# Recognition of an arginine-rich surface on YybR by a helical minibinder

A protein surface that mixes arginines with exposed nonpolar side chains poses a double problem. A partner must pair with flexible, well-hydrated charges while fitting closely against the hydrocarbon beside them. The putative HTH-type transcriptional regulator YybR, from Pseudomonadota, presented such a site to a 64-residue minibinder. All structures and binding changes described here were predicted computationally, and none was observed in an experiment.

Target sequence: MAGETIPLEKSLSAIETTVATIGGKWKPVLMFHLLSGAKRFSELQKLMPGASDRMLARSLRELENDAILRREVFTSAPVRVEYSLTKDGMSLIPVLNVMSEWGQARNGSDETIEPTSVFDALLPTFGG

Starting binder: PSPEMRRRLRRRVREFFRRAGLDPGDLDAAFRILEGVIADFEAEDDEDDDEDDIMMVFQHRLLD

Modelled complex:
Amino acid sequence: MAGETIPLEKSLSAIETTVATIGGKWKPVLMFHLLSGAKRFSELQKLMPGASDRMLARSLRELENDAILRREVFTSAPVRVEYSLTKDGMSLIPVLNVMSEWGQARNGSDETIEPTSVFDALLPTFGG
Amino acid sequence: PSPEMRRRLRRRVREFFRRAGLDPGDLDAAFRILEGVIADFEAEDDEDDDEDDIMMVFQHRLLD
Repeated sequence: MAGETIPLEKSLSAIETTVATIGGKWKPVLMFHLLSGAKRFSELQKLMPGASDRMLARSLRELENDAILRREVFTSAPVRVEYSLTKDGMSLIPVLNVMSEWGQARNGSDETIEPTSVFDALLPTFGG
Repeated sequence: PSPEMRRRLRRRVREFFRRAGLDPGDLDAAFRILEGVIADFEAEDDEDDDEDDIMMVFQHRLLD
């Protein structure tokens, strides 16, 4: 958007589309785990133990319906089903990265909110 | 779930077996797995039971 102002209505519609596609508790986390490659359902279960089988299945199916991930059935022995990000899903990497960075900063802020620097900074207040 | 929903799910299991090249001799065991998944979904008492969600969990329990 170099040098152009997007109308507010269009910007609101765009963010609604993004939320409808990848919003919710599990979809961004699930996509993040798929960045390292294709995974079976059981592998995703182990990485996301807080998600019930129903919620994981629903999230995978909805992301598949939106063409964000693909489900592949391999019929060579043994038969297996794997999930992986599509090209469209991979295009969301910058979004996932910003979500992770924001979360990291928030977690670090919580860990370092003690005001110990006030005591350490007592020395220079008289120099000025 | 209705008898019609169970019948559709069993048809989908047979179709999955055919497409994946699985041995039809294992279908009776697969139907028992399917009923286990259905029972778990019923116990969760979710208002929107989706056949596709059931099939995905079924496939996981069958193959993984």

Each trial mutated the template, meaning the best binder up to that point. In the starting model, the binder's third helix lay against target F41, A57 and R61, while its second helix and the following acidic loop met target R54.

1. E44→W with Q59→D left predicted affinity essentially unchanged. At the end of the binder's second helix, tryptophan still touched target R54 but could not keep the glutamate's salt bridge, and binder F41 lost its backbone hydrogen bond to that arginine. New salt bridges from binder D59 to target R71 and binder D49 to target R58 may have compensated. Neither mutation was kept.

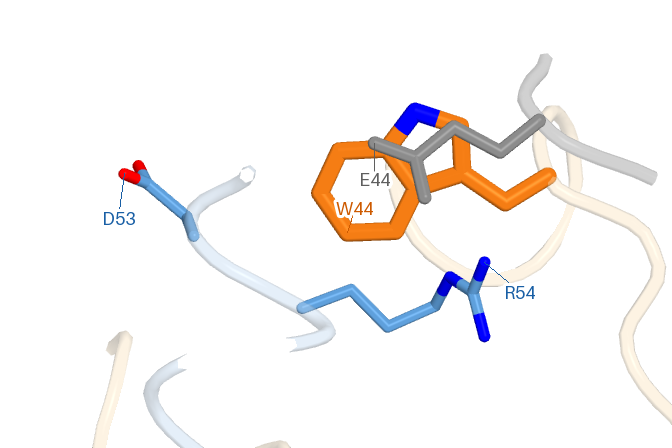
E44→W beside target D53 and R54, with the old side chain gray, the new one orange and target residues blue. The close-ups each come from a single predicted structure, whose polar contacts are dashed; a bond that most other predictions lack is treated as absent in the text.

2. D52→E made no appreciable difference to predicted binding, and the template stood. Both acids rested against target R61 from the third helix, so the extra methylene preserved the charge without finding a new partner.

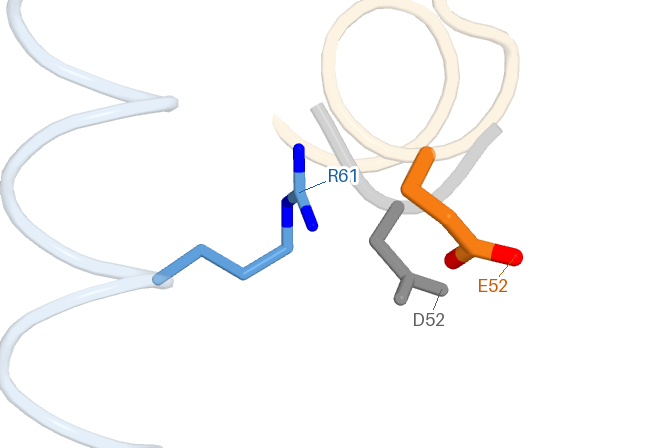
D52→E beside target R61.

3. M56→I was predicted to strengthen binding greatly. From the middle of the third helix, methionine had reached target F41, A57, L60, R61 and Y83. Isoleucine kept F41, A57 and R61, and salt bridges to target R54 and R58 were lost elsewhere. The contacts therefore did not explain the gain, although a stiffer, β-branched side chain may have paid less entropy to occupy this patch. The mutant became the template.

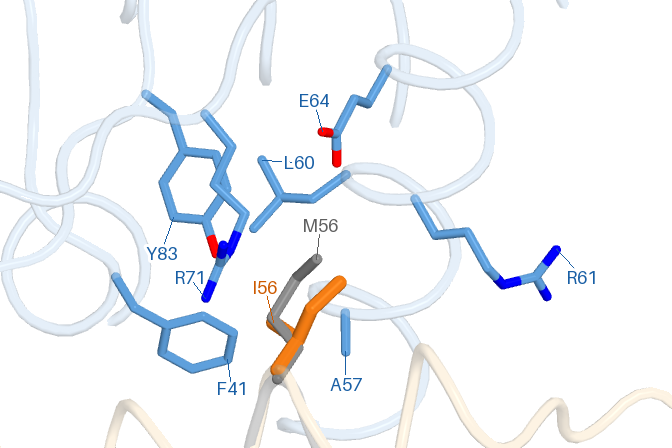
M56→I among target F41, A57, L60, R61, E64, R71 and Y83.

4. With F16→Y and F41→V, predicted affinity was much lower, and the pair was discarded. In the first helix, phenylalanine had touched target V73, whereas the more polar tyrosine found no lasting partner. In the second, valine stayed against target R54 but lacked the backbone hydrogen bond. Either loss could have mattered.

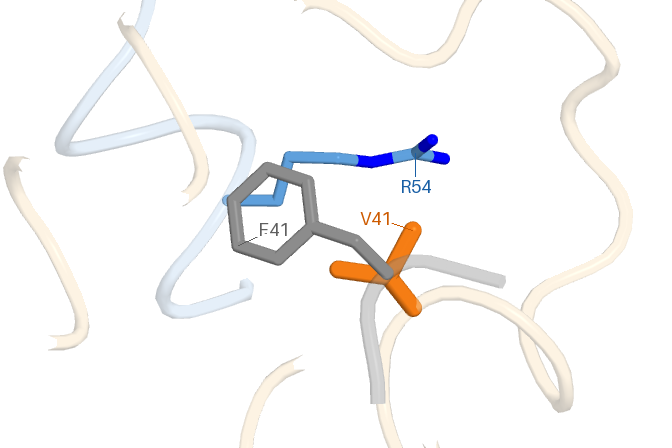
Binder F41→V beside target R54.

5. F41→W, D46→N and V57→E were together predicted to diminish binding sharply. Tryptophan lost the backbone hydrogen bond to target R54, and the neutral asparagine gave up a loop salt bridge to target R58. Glutamate placed a negative charge against target D53, where valine had packed, and binder R61 no longer paired with that aspartate. Repulsion plausibly contributed, and the template was retained.

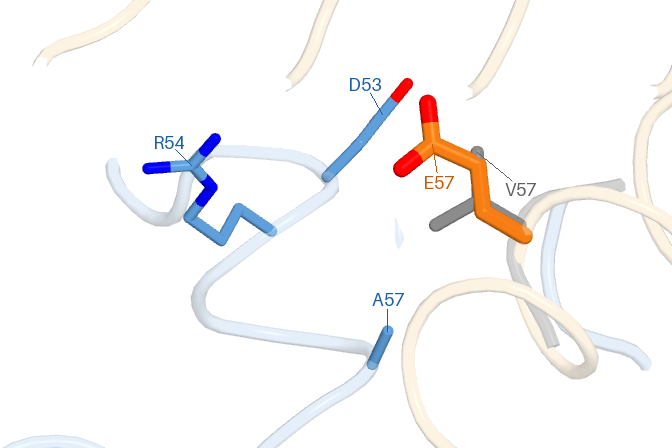
V57→E near target D53, R54 and A57.

6. A variant carrying E44→K, D49→Y and L63→Y was predicted to bind far worse and was set aside. Both acids had formed salt bridges with target R54; lysine only grazed it, and tyrosine offered packing without charge. Near the binder's C terminus, Y63 kept the leucine's contact with target V79 but not with R80.

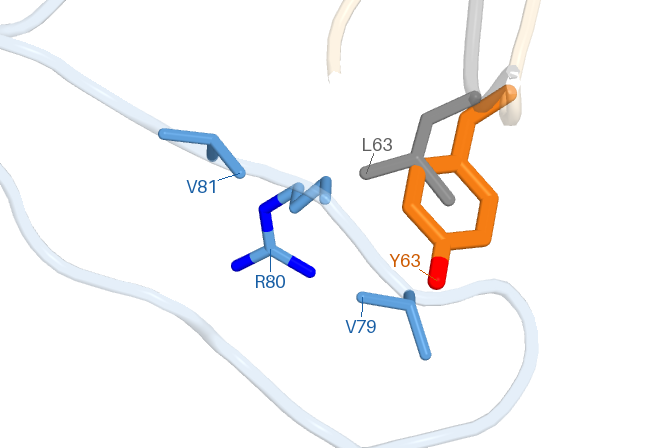
L63→Y beside target V79, R80 and V81.

7. D50→E with L63→F was predicted to weaken binding severely, so neither was adopted. The longer loop acid still lay against target R61, while phenylalanine touched target V79 and V81 instead of V79 and R80. The ring may have fitted less well than leucine, but such modest contact changes did not account for so large an effect.

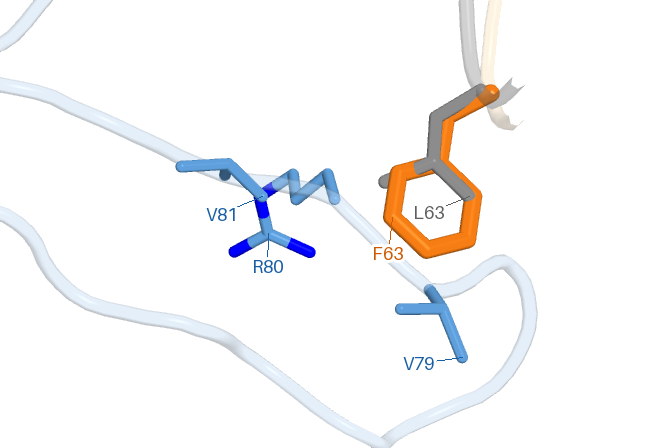
L63→F beside target V79, R80 and V81.

8. Predicted affinity was lower after E42→D, D53→A and R61→W, and the template stayed. Binder position 42 had scarcely engaged the target. Alanine at 53 still touched target A57 and R58 but forfeited the salt bridge to target R61, while tryptophan replaced the ion pair with target D53 by a hydrogen bond. Poorer charge pairing along the third helix was a likely cause.

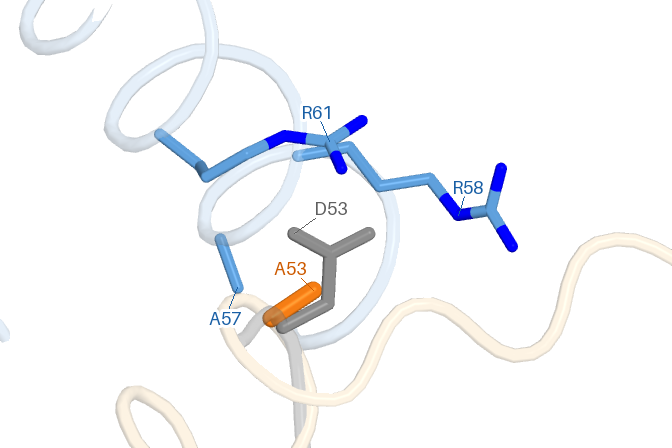
Binder D53→A near target A57, R58 and R61.

9. The combination of F41→M, D46→P and L63→M was predicted to bind much worse and was dropped. Methionine at 41 preserved the phenylalanine's interactions with target R54. Proline, however, removed the loop's salt bridge from position 46 to target R58, and binder D49 lost its own to target R54. Binder M63 also let go of target R80, leaving the blame unresolved.

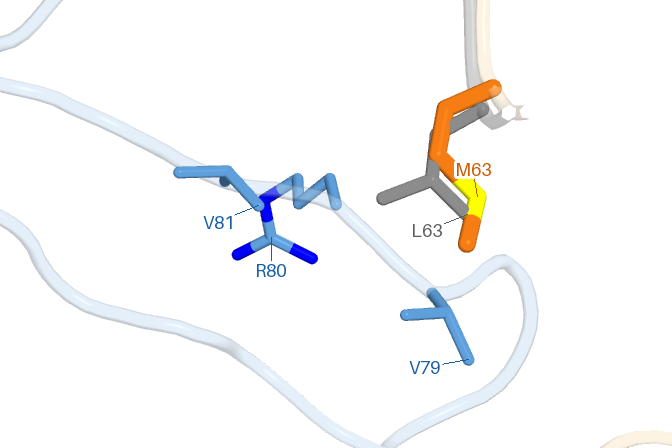
L63→M beside target V79, R80 and V81.

10. D49→Y, D53→Q and H60→L gave a far lower predicted affinity and were not kept. The original acids had paired with target R54 and R61, and the histidine had lain against target F41 and S42. The mutant could not be placed reliably on the target, so its contacts were unknown.

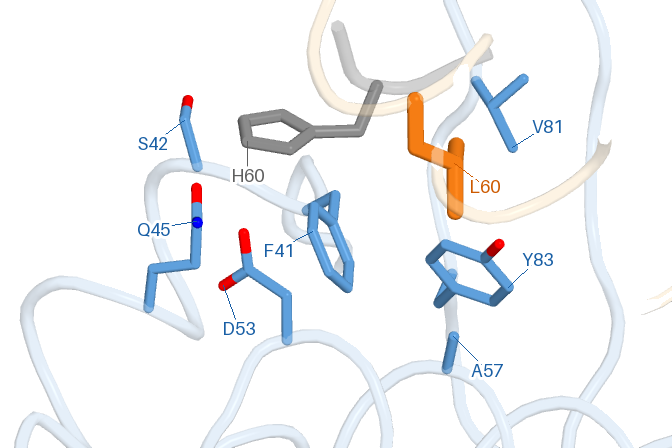
H60→L with target F41, S42, Q45, D53, A57, V81 and Y83.

11. F41→I and D64→I were predicted to diminish binding greatly, leaving the template in place. Isoleucine at 41, like valine earlier, touched target R54 without the backbone hydrogen bond. The binder's terminal aspartate had hydrogen-bonded to the backbone of target S42, a role no hydrocarbon side chain could fill, and its replacement made no stable contact.

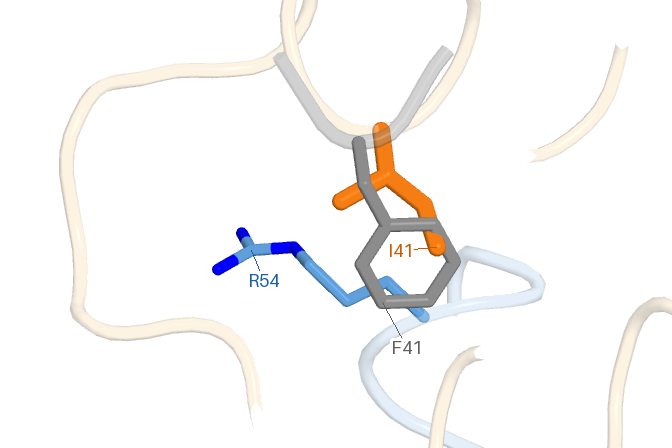
Binder F41→I beside target R54.

12. D52→E with H60→S was predicted to boost binding, and both entered the template. Glutamate stayed against target R61 and now reached target R71 for a salt bridge, despite approaching the like charge of target E64. Serine kept the histidine's contact with target F41 but not S42, and binder D64 settled against target R40. Since D52→E alone had been neutral on an earlier template, the smaller residue at 60 may have helped by easing crowding.

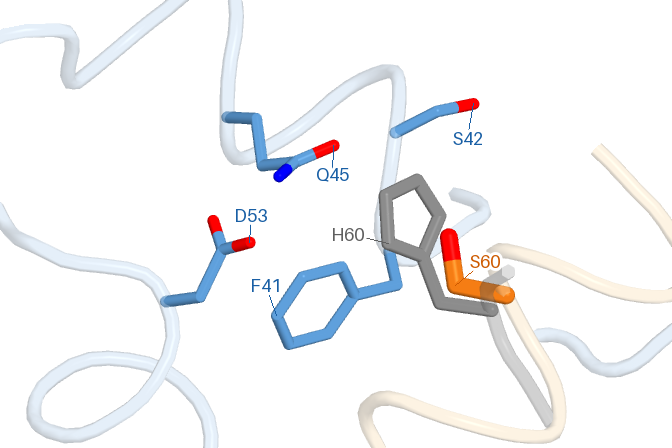
H60→S near target F41, S42, Q45 and D53.

13. The R19→E mutant was predicted to bind about as well as the template and was not retained. In the first helix, arginine had only brushed target V73 and T75, whereas glutamate packed against V73. Meanwhile target R71 exchanged its salt bridge with binder E52 for a hydrogen bond with binder Q59, perhaps cancelling any benefit.

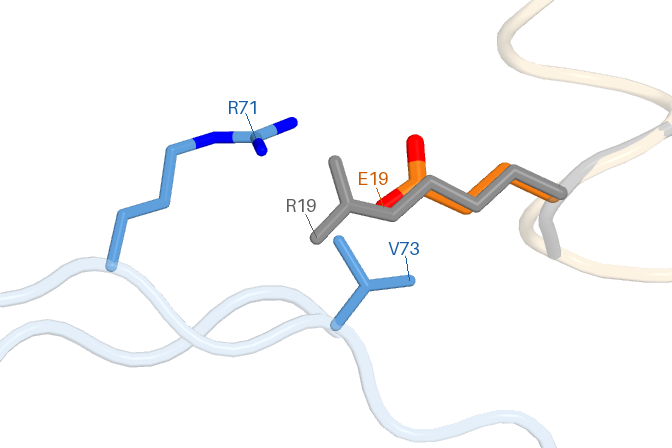
R19→E beside target R71 and V73.

14. F41→Y with D64→Q was predicted to weaken binding, and both were discarded. Tyrosine reproduced the phenylalanine's contacts with target R54. Glutamine lost the aspartate's packing against target R40 and S42 and its hydrogen bonds to the serine, making the terminal mutation the likelier cause, though it was not tested alone.

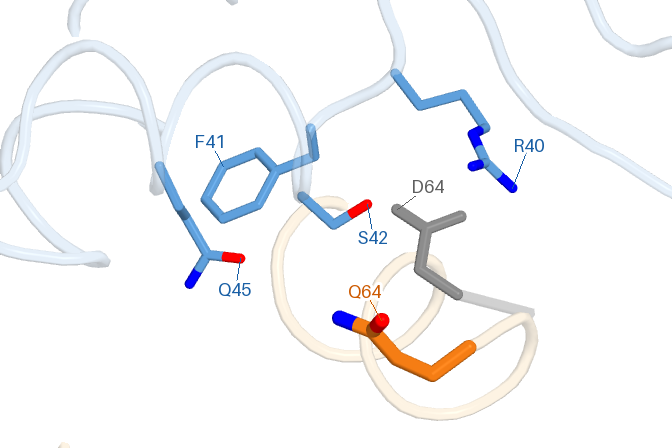
D64→Q near target R40, F41, S42 and Q45.

15. A30→G had no evident effect on predicted affinity and was not carried forward. Neither residue at this second-helix position made lasting contact with the target, so the methyl group appeared dispensable for recognition.

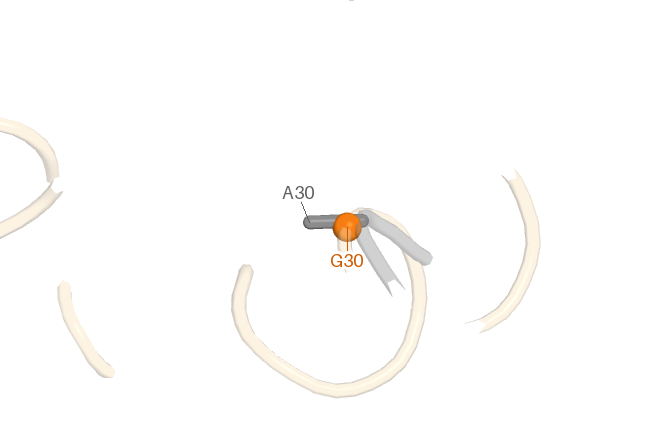
A30→G, with no target residue near enough to be drawn.

16. Predicted affinity was higher with R19→E, E52→R and Q59→E, which formed the new template. Binder positions 19 and 59, previously marginal, both formed salt bridges with target R71 and packed against target V73 and V81, respectively. Arginine at 52 gave up the glutamate's bridge to R71 and hydrogen-bonded to target N65, despite lying near the positive target R61. R19→E alone had been neutral, so the gain apparently needed at least one of its companions.

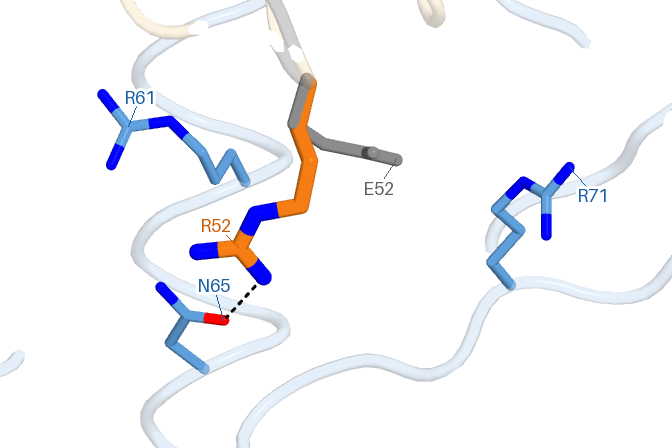
E52→R near target R61, N65 and R71.

17. E44→A left predicted binding about the same, and the template kept its glutamate. Alanine still touched target R54, although the salt bridge and binder F41's backbone hydrogen bond both disappeared. As in trial 1, neither seemed essential, possibly because acids in the loop also served this arginine.

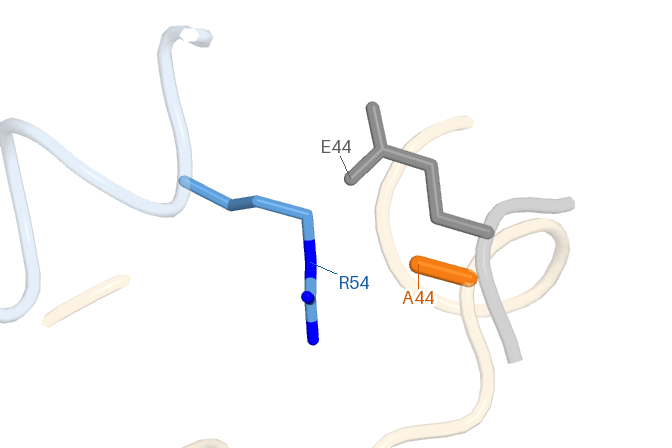
E44→A beside target R54.

18. D50→Q was predicted to diminish binding and was rejected. The loop aspartate had packed and paired with target R61, whereas glutamine merely skimmed target R54. Binder D49 switched its salt bridge from R54 to R61, suggesting that the loop could fill the vacancy only by abandoning another partner.

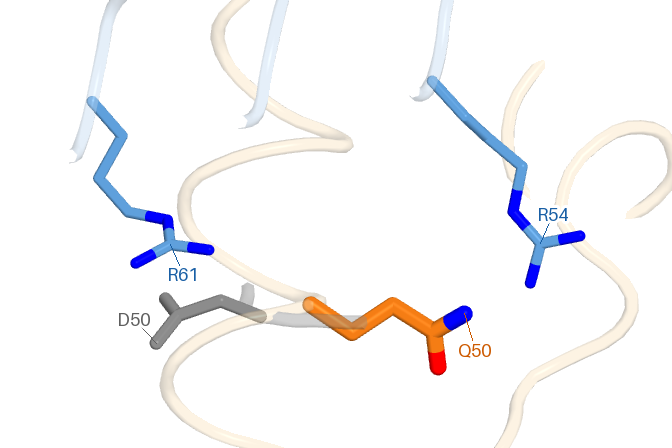
D50→Q near target R54 and R61.

19. With D50→Q and S60→H together, the binder was predicted to bind far worse, and the template stood. The loop rearranged much as in trial 18. Histidine added contact with target S42 and a hydrogen bond to target Q45, yet binder D64 lost its packing against target R40 and binder F41 its hydrogen bond to target R54. The larger penalty than for D50→Q alone implied that serine suited position 60 better despite touching less.

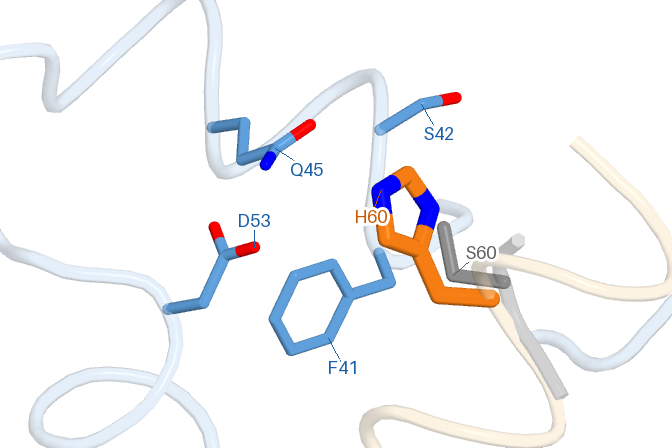
S60→H near target F41, S42, Q45 and D53.

The best design came from trial 16 and differed from the start by R19→E, D52→R, M56→I, Q59→E and H60→S. It was predicted to bind far better than the starting binder, with a confidently modelled interface.

Final binder: PSPEMRRRLRRRVREFFREAGLDPGDLDAAFRILEGVIADFEAEDDEDDDERDIMIVFESRLLD

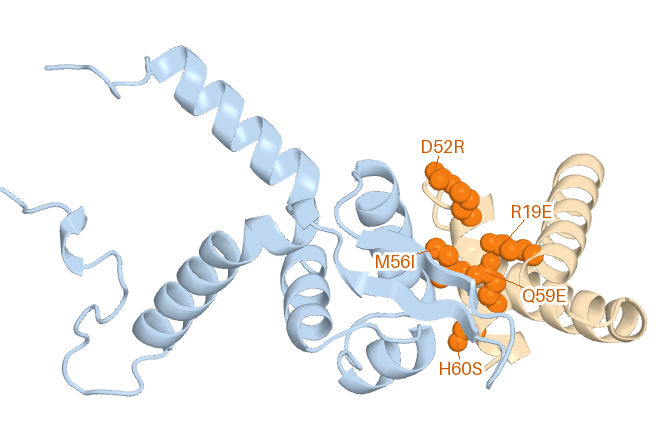
The final complex, with the target pale blue, the binder pale orange and side chains that differ from the start as orange spheres.

The predictions favored a third helix with compact side chains facing target F41: isoleucine over methionine at binder position 56, and serine over histidine at 60. Around these, they favored acids matched to particular arginines, with binder D50 and D53 at target R61, binder D46 and D49 at target R54, and binder E19 and E59 at target R71, accompanied by binder R52 at target N65. Binder D64 held the chain's end against target R40 and S42. Of these acids, D50 had the most direct support, while the charge at binder position 44 was dispensable.

The preferred designs also kept binder F16, F41, V57 and L63 for nonpolar packing, and binder R61 opposite target D53, although these were only ever mutated in combination. With that caution, the predictions argued against neutralizing the loop or terminal acids, placing an acid beside target D53, or putting an aromatic ring at binder position 63.